# Mutating a nanobody against the copper chaperone PCu(A)C

The target, PCu(A)C from Thalassotalea (possibly a single domain of it): MKKILSLAFALFTFDIAAHHLIIEQPYAKETIPGSKVNSAYMVINNHSDKSLKLLSVTSPISDRIELHEHTFVDQMMKMQQVDAITIEAGDYVALQPHGYHLMIFKPKQALKAGKEIELSLYFDDGSTATIKVPVVGLSKKSNP

The starting nanobody: EVQLVESGGGLVQAGGSLRLSCVASGIIIEFMVMAWYRQPPGNERDWVATIDGGTTKYADSVKGRFTVSRDNAKNTLYLQMNSLEPEDTATYYCWDVDLDIWGQGTLVTVSS

Modelled complex:
């Protein structure tokens, strides 16, 4: 019974190969004077049926990009590096201010608003996503 | 419960001095890149100064007049503003660059 049902189910499914990962709304902040650190953000959607882990990010613009999160330790917010960011099957993770984010250390040139950088994201299943990431300026006329 | 709270703004005559304070709670600023920005009335927010470790950098318009510093024991960032000009009139904001946290701002008005 189970084996026949499983076979029949497999024969009748049109598996439109679910697009496994969609990266949405990527951006990086422009470099500010006196800082050697930039941040980048995005939404990572996992449309697959398996959990995925973002393990690392590389870019031509920096030799050191780290995965970070803001955490509370003894009621103090701290930023710390993490080894991976998990995106559960059928779910998403937002890399956003005060949450998970990418830290770009010592970019080889200042990131300018209106330009783009390239990021390559490496996942635990061996897949890679390479994206163009717009650089945005600071909020100009409104409070943060 | 994370906050940056600026204070020390007010009305001052041209040529005068003010010291702005930015008291942090819920974060420790000692090892953070911190900055001061200002927003003149009806204008965009402009960079003023950055402090990163022992290194400071200033906008050309304030060099020699403004000094950024911090007191790690008080978890407080300072902006000493000397030789104030009417063009320094703005709301001044403290920013933790690493954590992307802004204060609410303190108004400085410089009259001629």
């Amino acid at each position: 019974m189970k084996k026949i049902l499983s076979l029949a189910f497999a024969l009748f499914t049109f598996d439109i190969a679910a697009h496994h990962l969609i990266i949405e709304q990527p951006y990086a902040k422009e470099t500010i004077p006196g800082s050697k650190v930039n941040s980048a953000y995005m939404v990572i959607n996992n449309h697959s049926d398996k959990s995925l882990k973002l393990l690392s990010v590389t870019s031509p613009i920096s030799d050191r990009i780290e995965l970070h999160e803001h955490t509370f330790v003894d009621q103090m917010m701290k930023m710390q590096q993490v080894d991976a960011i998990t995106i559960e099957a059928g779910d998403y993770v937002a890399l956003q201010p005060h949450g998970y984010h990418l830290m770009i250390f010592k970019p080889k040139q200042a990131l300018k608003a209106g330009k783009e950088i390239e990021l390559s994201l490496y996942f635990d299943d061996g897949s890679t996503a390479t994206i163009k990431v717009p650089v945005v300026g600071l909020s100009k006329k409104s409070n943060p | 419960e994370v906050q940056l709270v600026e204070s020390g703004g007010g009305l001052v005559q041209a040529g005068g001095s003010l010291r702005l304070s930015c008291v942090a709670s819920g974060i420790i600023i000692e090892f953070m890149v911190m900055a001061w920005y200002r927003q003149p009335p009806g204008n965009e927010r402009d960079w003023v100064a950055t402090i990163d470790g022992g290194t400071t950098k200033y906008a050309d318009s304030v060099k020699g007049r403004f000094t950024v510093s911090r007191d790690n024991a008080k978890n407080t960032l300072y902006l000493q503003m000397n030789s104030l000009e009417p063009e320094d009139t703005a709301t001044y904001y403290c920013w933790d660059v690493d954590l992307d946290i802004w204060g609410q701002g303190t108004l400085v008005t410089v009259s001629s």

Residues are numbered sequentially along each chain, without an antibody scheme. All structures and binding effects described here were computed, and none was measured.

The site included a target loop running from I32 to K36, a methionine-rich stretch (M76, M77, M79), and residues such as K29, V37, H70, H98, M103, F105 and L138. The nanobody's CDR1 met the methionines, CDR2 met the loop, and CDR3 reached K29, I32, H70 and H98, with framework residues contributing too. Each step mutated the best design so far, called the template. All mutations were in the binder.

## 1. I27L

I27, in CDR1, only grazed target M76 and M77. In silico, the I27L variant's affinity improved over the template.

Leucine touched the same methionines just as lightly, while binder W102 gained a contact with target N143. Moving the side chain's branch away from the backbone may have let CDR1 settle better, but the local contacts offered no explanation. I27L entered the template.

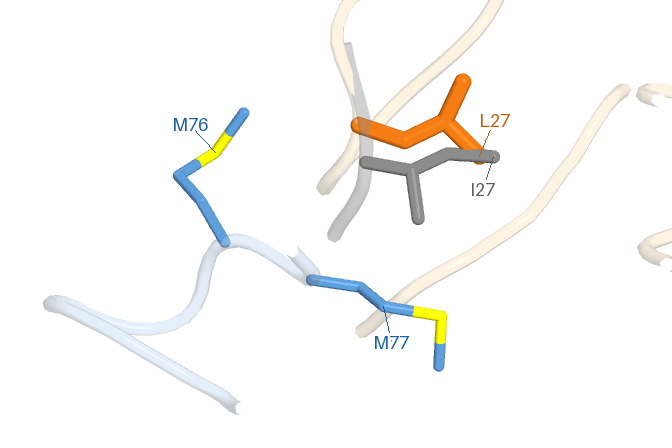
I27L beside target M76 and M77, with the old side chain in gray, the new one in orange and target residues in blue. In every panel, a dashed line is a polar contact in that particular model; the text follows the consensus of the predictions, so the two can differ.

## 2. V33T

V33, in CDR1, rested against target S35. The binder bearing V33T was predicted to hold the target about as well as the template did.

Threonine kept that contact. It has nearly the shape of valine, and its hydroxyl apparently added little. The template kept V33.

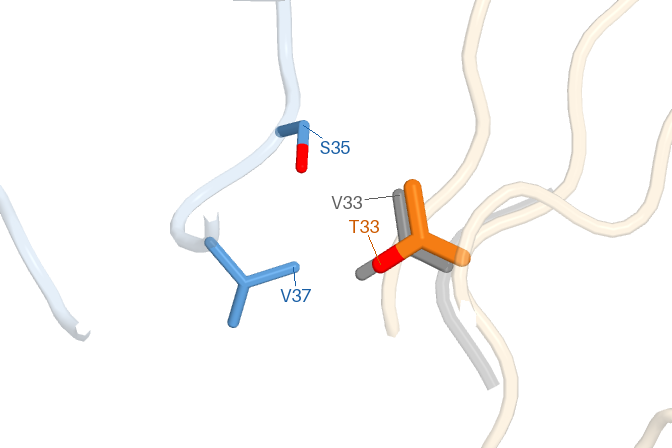
V33T with target S35 and V37.

## 3. V33H/W95N/D100T

Besides V33, on target S35, this step changed two CDR3 residues. W95 lay against target I32 and L138, and D100 made a salt bridge with target K29 and a backbone hydrogen bond to target H98. Predicted binding was severely impaired.

The variant could not be placed reliably on the target. Crowding at 33, lost hydrophobic surface at 95 and lost charge at 100 were all possible causes. None of the mutations was kept.

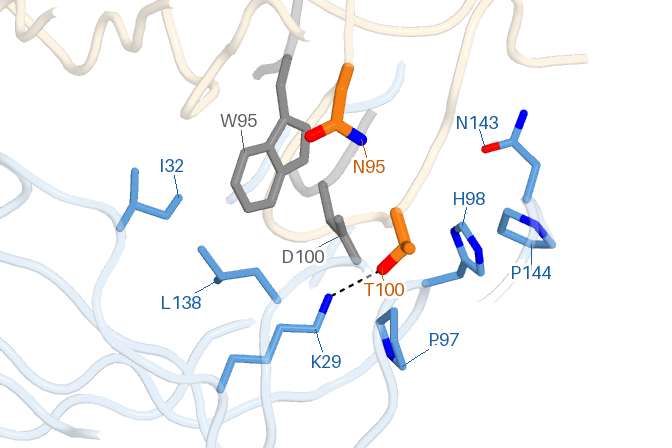
W95N and D100T with target residues including K29, I32, H98 and L138.

## 4. D52T

D52, in CDR2, brushed target G34, S35 and K36. The computed outcome of D52T for target engagement was a loss.

Threonine found no stable partner. Binder I28 and L99 gained contacts, but V2 left target F72 and M77, and V33 left target S35. Aspartate's charge near the lysine may have helped position the binder. D52 stayed.

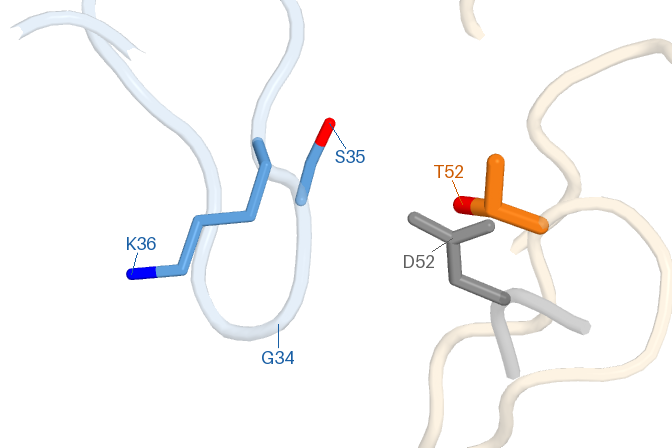
D52T beside target G34, S35 and K36.

## 5. V33T/D98W/L99H

V33 touched target S35. In CDR3, D98 lay against target M79, while L99 contacted target H70 and M77 and made a backbone hydrogen bond to target H98. Relative to the template, these mutations made the predicted interaction much stronger.

W98 spread across target V37, M79, M103 and F105 and formed a backbone hydrogen bond to target H70. H99 retained only the M77 contact, and T33 stayed on S35. Since V33T alone had been neutral, the gain probably arose in CDR3, though the two mutations there could not be separated. All three were carried forward.

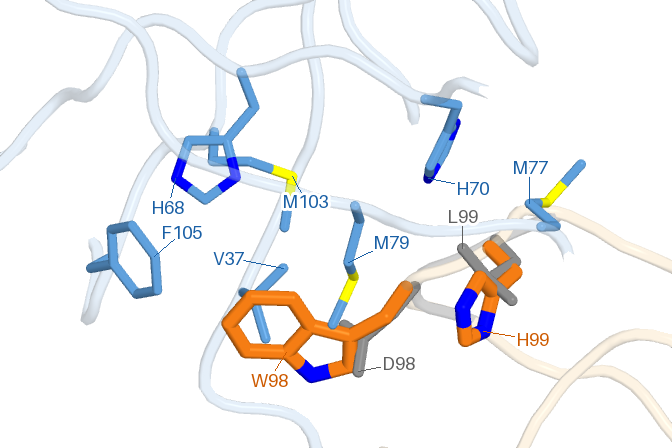
D98W and L99H with target residues including V37, H70, M77, M79, M103 and F105.

## 6. L27S

L27 sat at the edge of target M76 and M77. In silico, the L27S variant's affinity fell far below the template's.

Serine grazed only M76. Binder V2 lost target F72, I101 lost target M77, and W98 lost its hydrogen bond to target H70. Such scattered losses suggested that a hydrophobic residue at 27 supported the surrounding structure. L27 was retained.

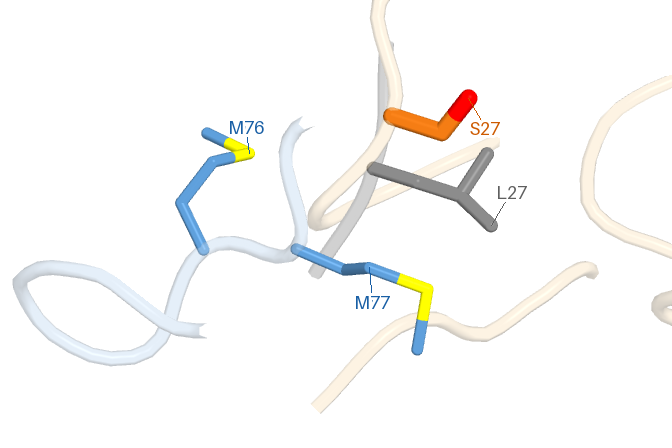
L27S beside target M76 and M77.

## 7. A35V/H99Y/D100T

A35, in CDR1, lightly touched target I32. H99 rested on target M77, and D100 bonded with target K29 and H98. The binder bearing all three mutations was predicted to bind far worse than the template.

V35 nevertheless packed against I32. Y99 contacted target H70 and M77 through M79, with hydrogen bonds to M77, M79 and H98. T100 kept only glancing contacts, and binder I101 left M77. Added contacts thus did not guarantee a better prediction, and no single mutation could be blamed. The variant was dropped.

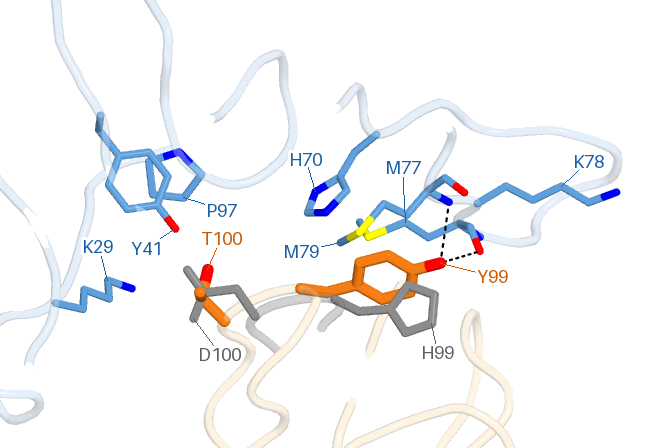
H99Y and D100T with target residues including K29, H70, M77, K78 and M79.

## 8. D100A

D100 paired its charge with target K29 and made a backbone hydrogen bond to target H98. Predicted binding under D100A was preserved.

Alanine gave up the salt bridge but kept the hydrogen bond. The ion pair seemed dispensable, as is common where water competes for the charges. Its loss alone was therefore unlikely to explain steps 3 and 7. The template kept D100.

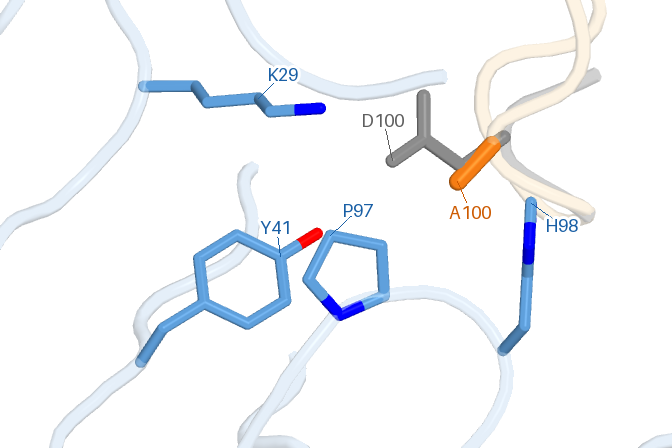
D100A with target K29, Y41, P97 and H98.

## 9. W98V

Binder W98 covered target V37, M79, M103 and F105 and made a backbone hydrogen bond to target H70. The computed outcome of W98V was essentially no change.

Valine kept only the M79 contact and the hydrogen bond. Elsewhere, binder D52, V97 and W102 gained contacts with target K36, I32 and N143, respectively. Either these compensated or the large ring mattered less than its footprint implied. W98 remained.

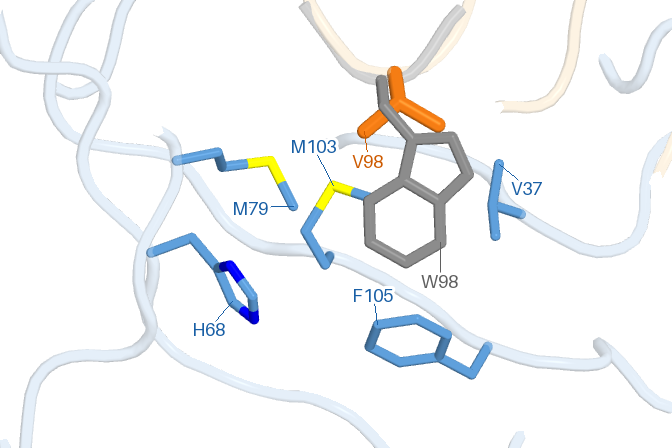
W98V with target V37, H68, M79, M103 and F105.

## 10. W98E

This step put a negative charge in place of W98, on the same hydrophobic patch beside target H70. Relative to the template, W98E made the modelled interaction neither stronger nor weaker.

Glutamate contacted target V37 and M79, probably through its methylene groups, and kept the backbone hydrogen bond to H70. Three very different side chains had now shared that bond and scored alike, hinting that backbone placement mattered most. The template was unchanged.

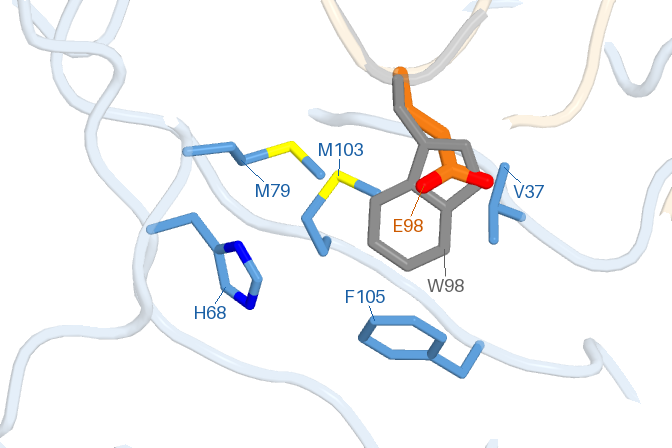
W98E with target V37, H68, M79, M103 and F105.

## 11. K57Y

K57, in CDR2, lay along target P33 and G34. In silico, the K57Y variant's affinity was on par with the template.

Tyrosine touched only G34, while binder D52 gained a salt bridge with target K36 and D100 a hydrogen bond to target Y41. Position 57 apparently did not need a positive charge. K57 stayed.

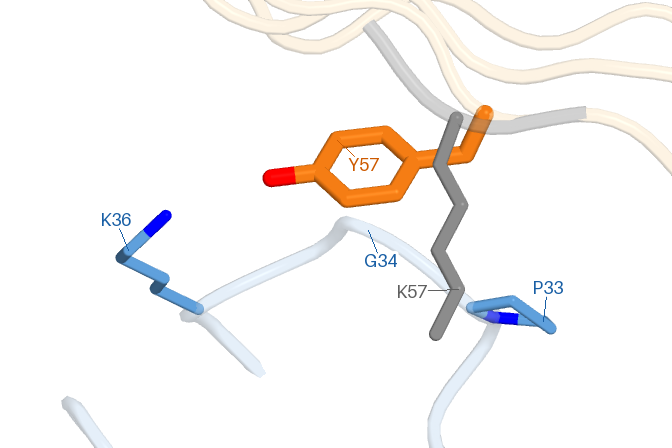
K57Y beside target P33, G34 and K36.

## 12. T50V

T50, in CDR2, hydrogen-bonded to the backbone of target P33 and packed against target G34. The binder bearing T50V was predicted to bind far worse than the template.

No dependable binding geometry emerged. Valine resembles threonine but has a methyl in place of the hydroxyl, so the lost hydrogen bond was the likely cause. The reverse swap at 33 had been neutral, showing how much a hydroxyl's value can depend on its partner. T50 was retained.

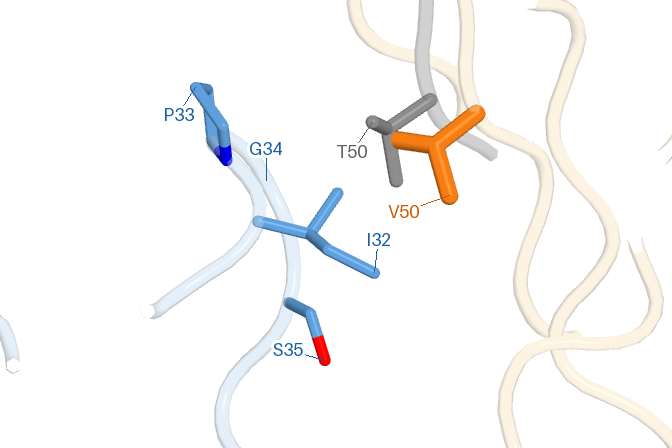
T50V beside target I32, P33, G34 and S35.

## 13. L27Y/I28L/D52G

In CDR1, L27 skimmed target M76 and M77, and I28 rested on M76. In CDR2, D52 grazed target G34 and K36. Predicted binding under the three mutations was impaired.

Y27 packed against M77 and L28 against M76, but G52 had no lasting contact. Binder H99 and D100 gained some packing, while W98 lost its bond to target H70 and I101 left M77. The result echoed D52T, although the CDR1 mutations could also have been responsible. None was adopted.

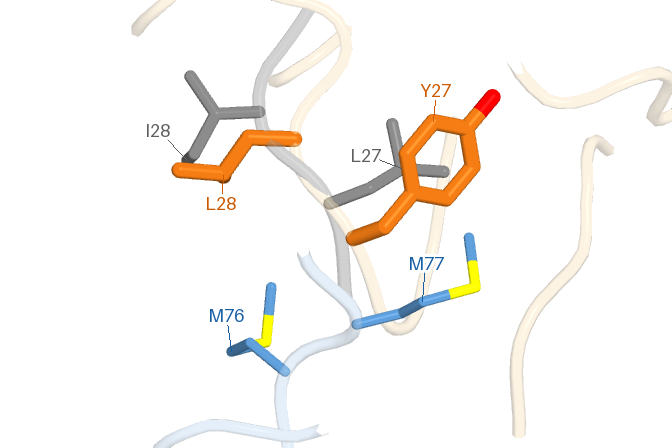
L27Y and I28L beside target M76 and M77.

## 14. T33W

T33 sat against target S35. The computed outcome of T33W for target engagement was a large loss.

The prediction gave no trustworthy complex. Valine and threonine had both fitted here, whereas tryptophan and, among other mutations, histidine had not. The space beside the target loop was probably too tight for a ring. T33 stayed.

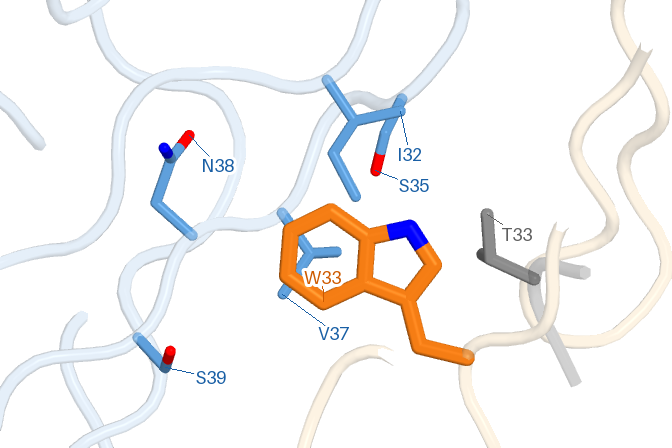
T33W with target I32, S35, V37, N38 and S39.

## 15. W95L

W95, at the base of CDR3, lay against target I32 and L138. Relative to the template, W95L made the predicted interaction stronger.

Leucine itself only brushed I32. However, binder V97 now packed against I32, and framework R45 hydrogen-bonded to the backbone of L138. A smaller, still hydrophobic side chain may have let these neighbors approach the target. W95L joined the template.

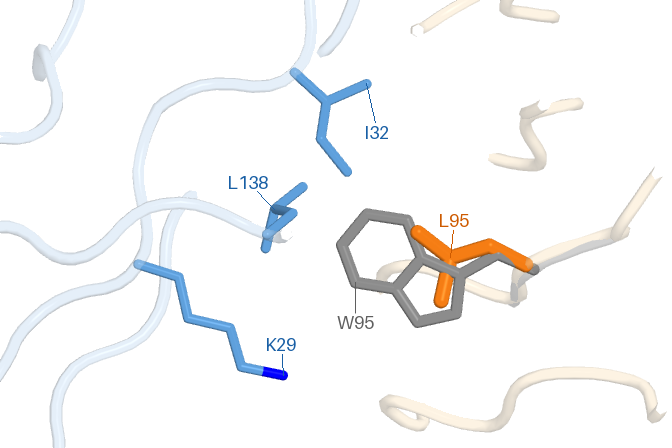
W95L with target K29, I32 and L138.

## 16. T50L/D52E/D100I

T50 held target P33 and G34, D52 skimmed target G34 and K36, and D100 bonded with target K29 and H98. In silico, this variant's affinity declined sharply relative to the template.

It had no well-defined position on the target. Removing the hydroxyl at 50 could have been enough, given T50V, but the other mutations may have contributed. All three were discarded.

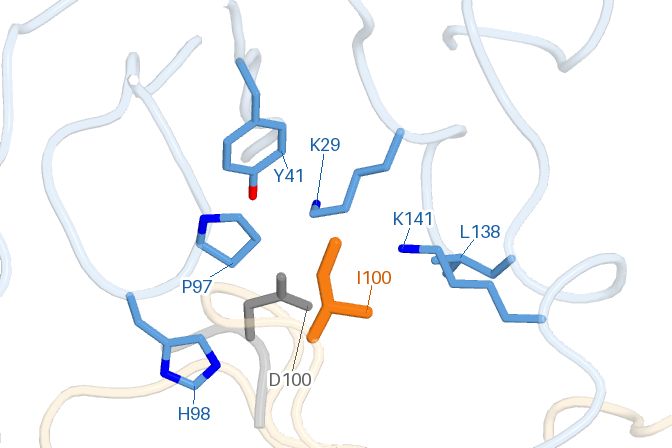
D100I with target residues including K29, Y41, P97 and H98.

## 17. I101L

I101, in CDR3, packed against target H98. The binder bearing I101L was predicted to bind about as well as the template.

Leucine touched H98 more lightly, so close packing there seemed to matter little. The template kept I101.

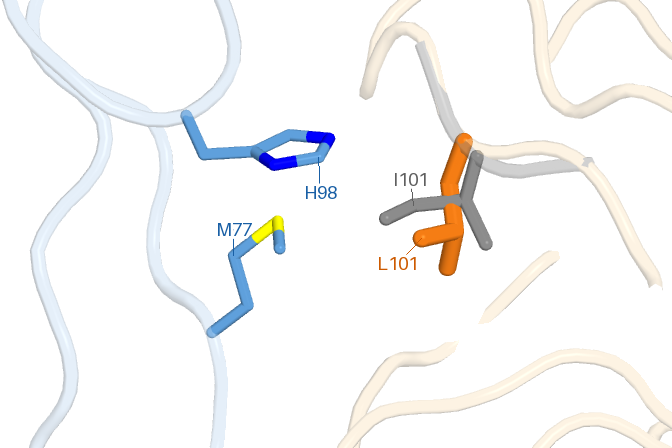
I101L beside target M77 and H98.

## 18. W98F

Binder W98 still covered target V37, M79, M103 and F105, with its backbone bond to target H70. Predicted binding under W98F was greatly impaired.

Phenylalanine reached V37, M79 and M103, but missed F105 and lost the hydrogen bond. Binder H99 gained a contact with H70, and R45 lost its bond to target L138. Reduced size could hardly explain this, since valine had been tolerated in the earlier template. The H70 bond, kept by tryptophan, valine and glutamate, was the likelier difference. W98 stayed.

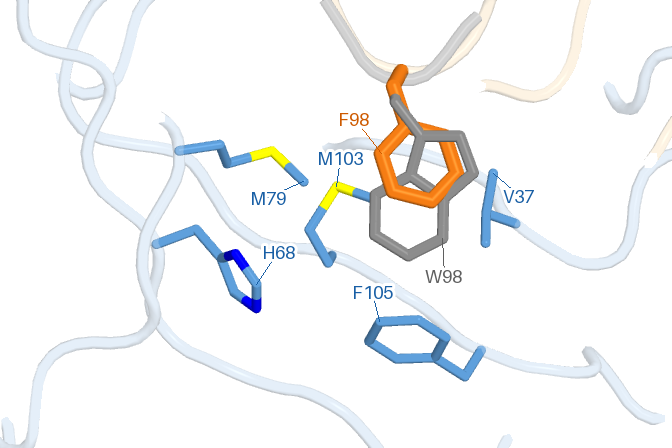
W98F with target V37, H68, M79, M103 and F105.

## The resulting design and what the target wants

The best design came from step 15 and carried I27L/V33T/W95L/D98W/L99H. It was predicted to bind far better than the starting nanobody, with a confidently modelled interface.

Its sequence: EVQLVESGGGLVQAGGSLRLSCVASGLIIEFMTMAWYRQPPGNERDWVATIDGGTTKYADSVKGRFTVSRDNAKNTLYLQMNSLEPEDTATYYCLDVWHDIWGQGTLVTVSS

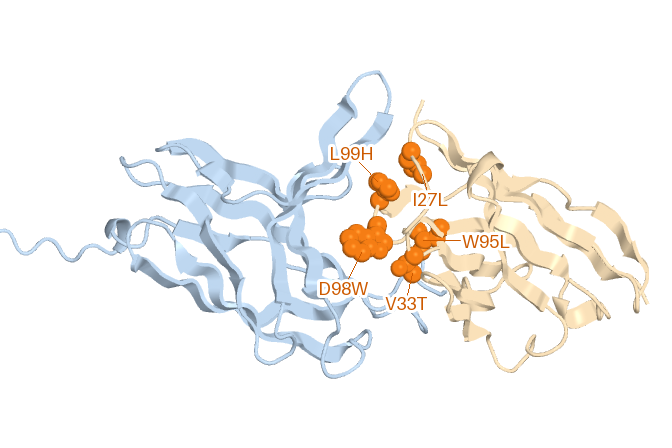
The final complex, with the target in pale blue, the binder in pale orange and side chains that differ from the start as orange spheres.

Against the target's I32–K36 loop, the predictions favored threonine at binder position 50, bonded to the P33 backbone, a small residue at 33, and aspartate at 52. Beside target I32 and L138, they preferred leucine to tryptophan at 95. Near target M76 and M77, they favored leucine at 27, alongside contacts from binder V2, G26, I28 and H99.

At binder position 98, the favored designs kept a backbone hydrogen bond to target H70, whether the side chain was tryptophan, valine or glutamate. The salt bridge from binder D100 to target K29 appeared optional, and positions 57 and 101 each tolerated a substitution.

The predictions argued against removing the hydroxyl at 50, or placing a bulky ring at 33, serine at 27, threonine at 52 or phenylalanine at 98. Overall, they favored a close fit that preserved the hydrogen bonds to target P33 and H70 over simply adding contacts.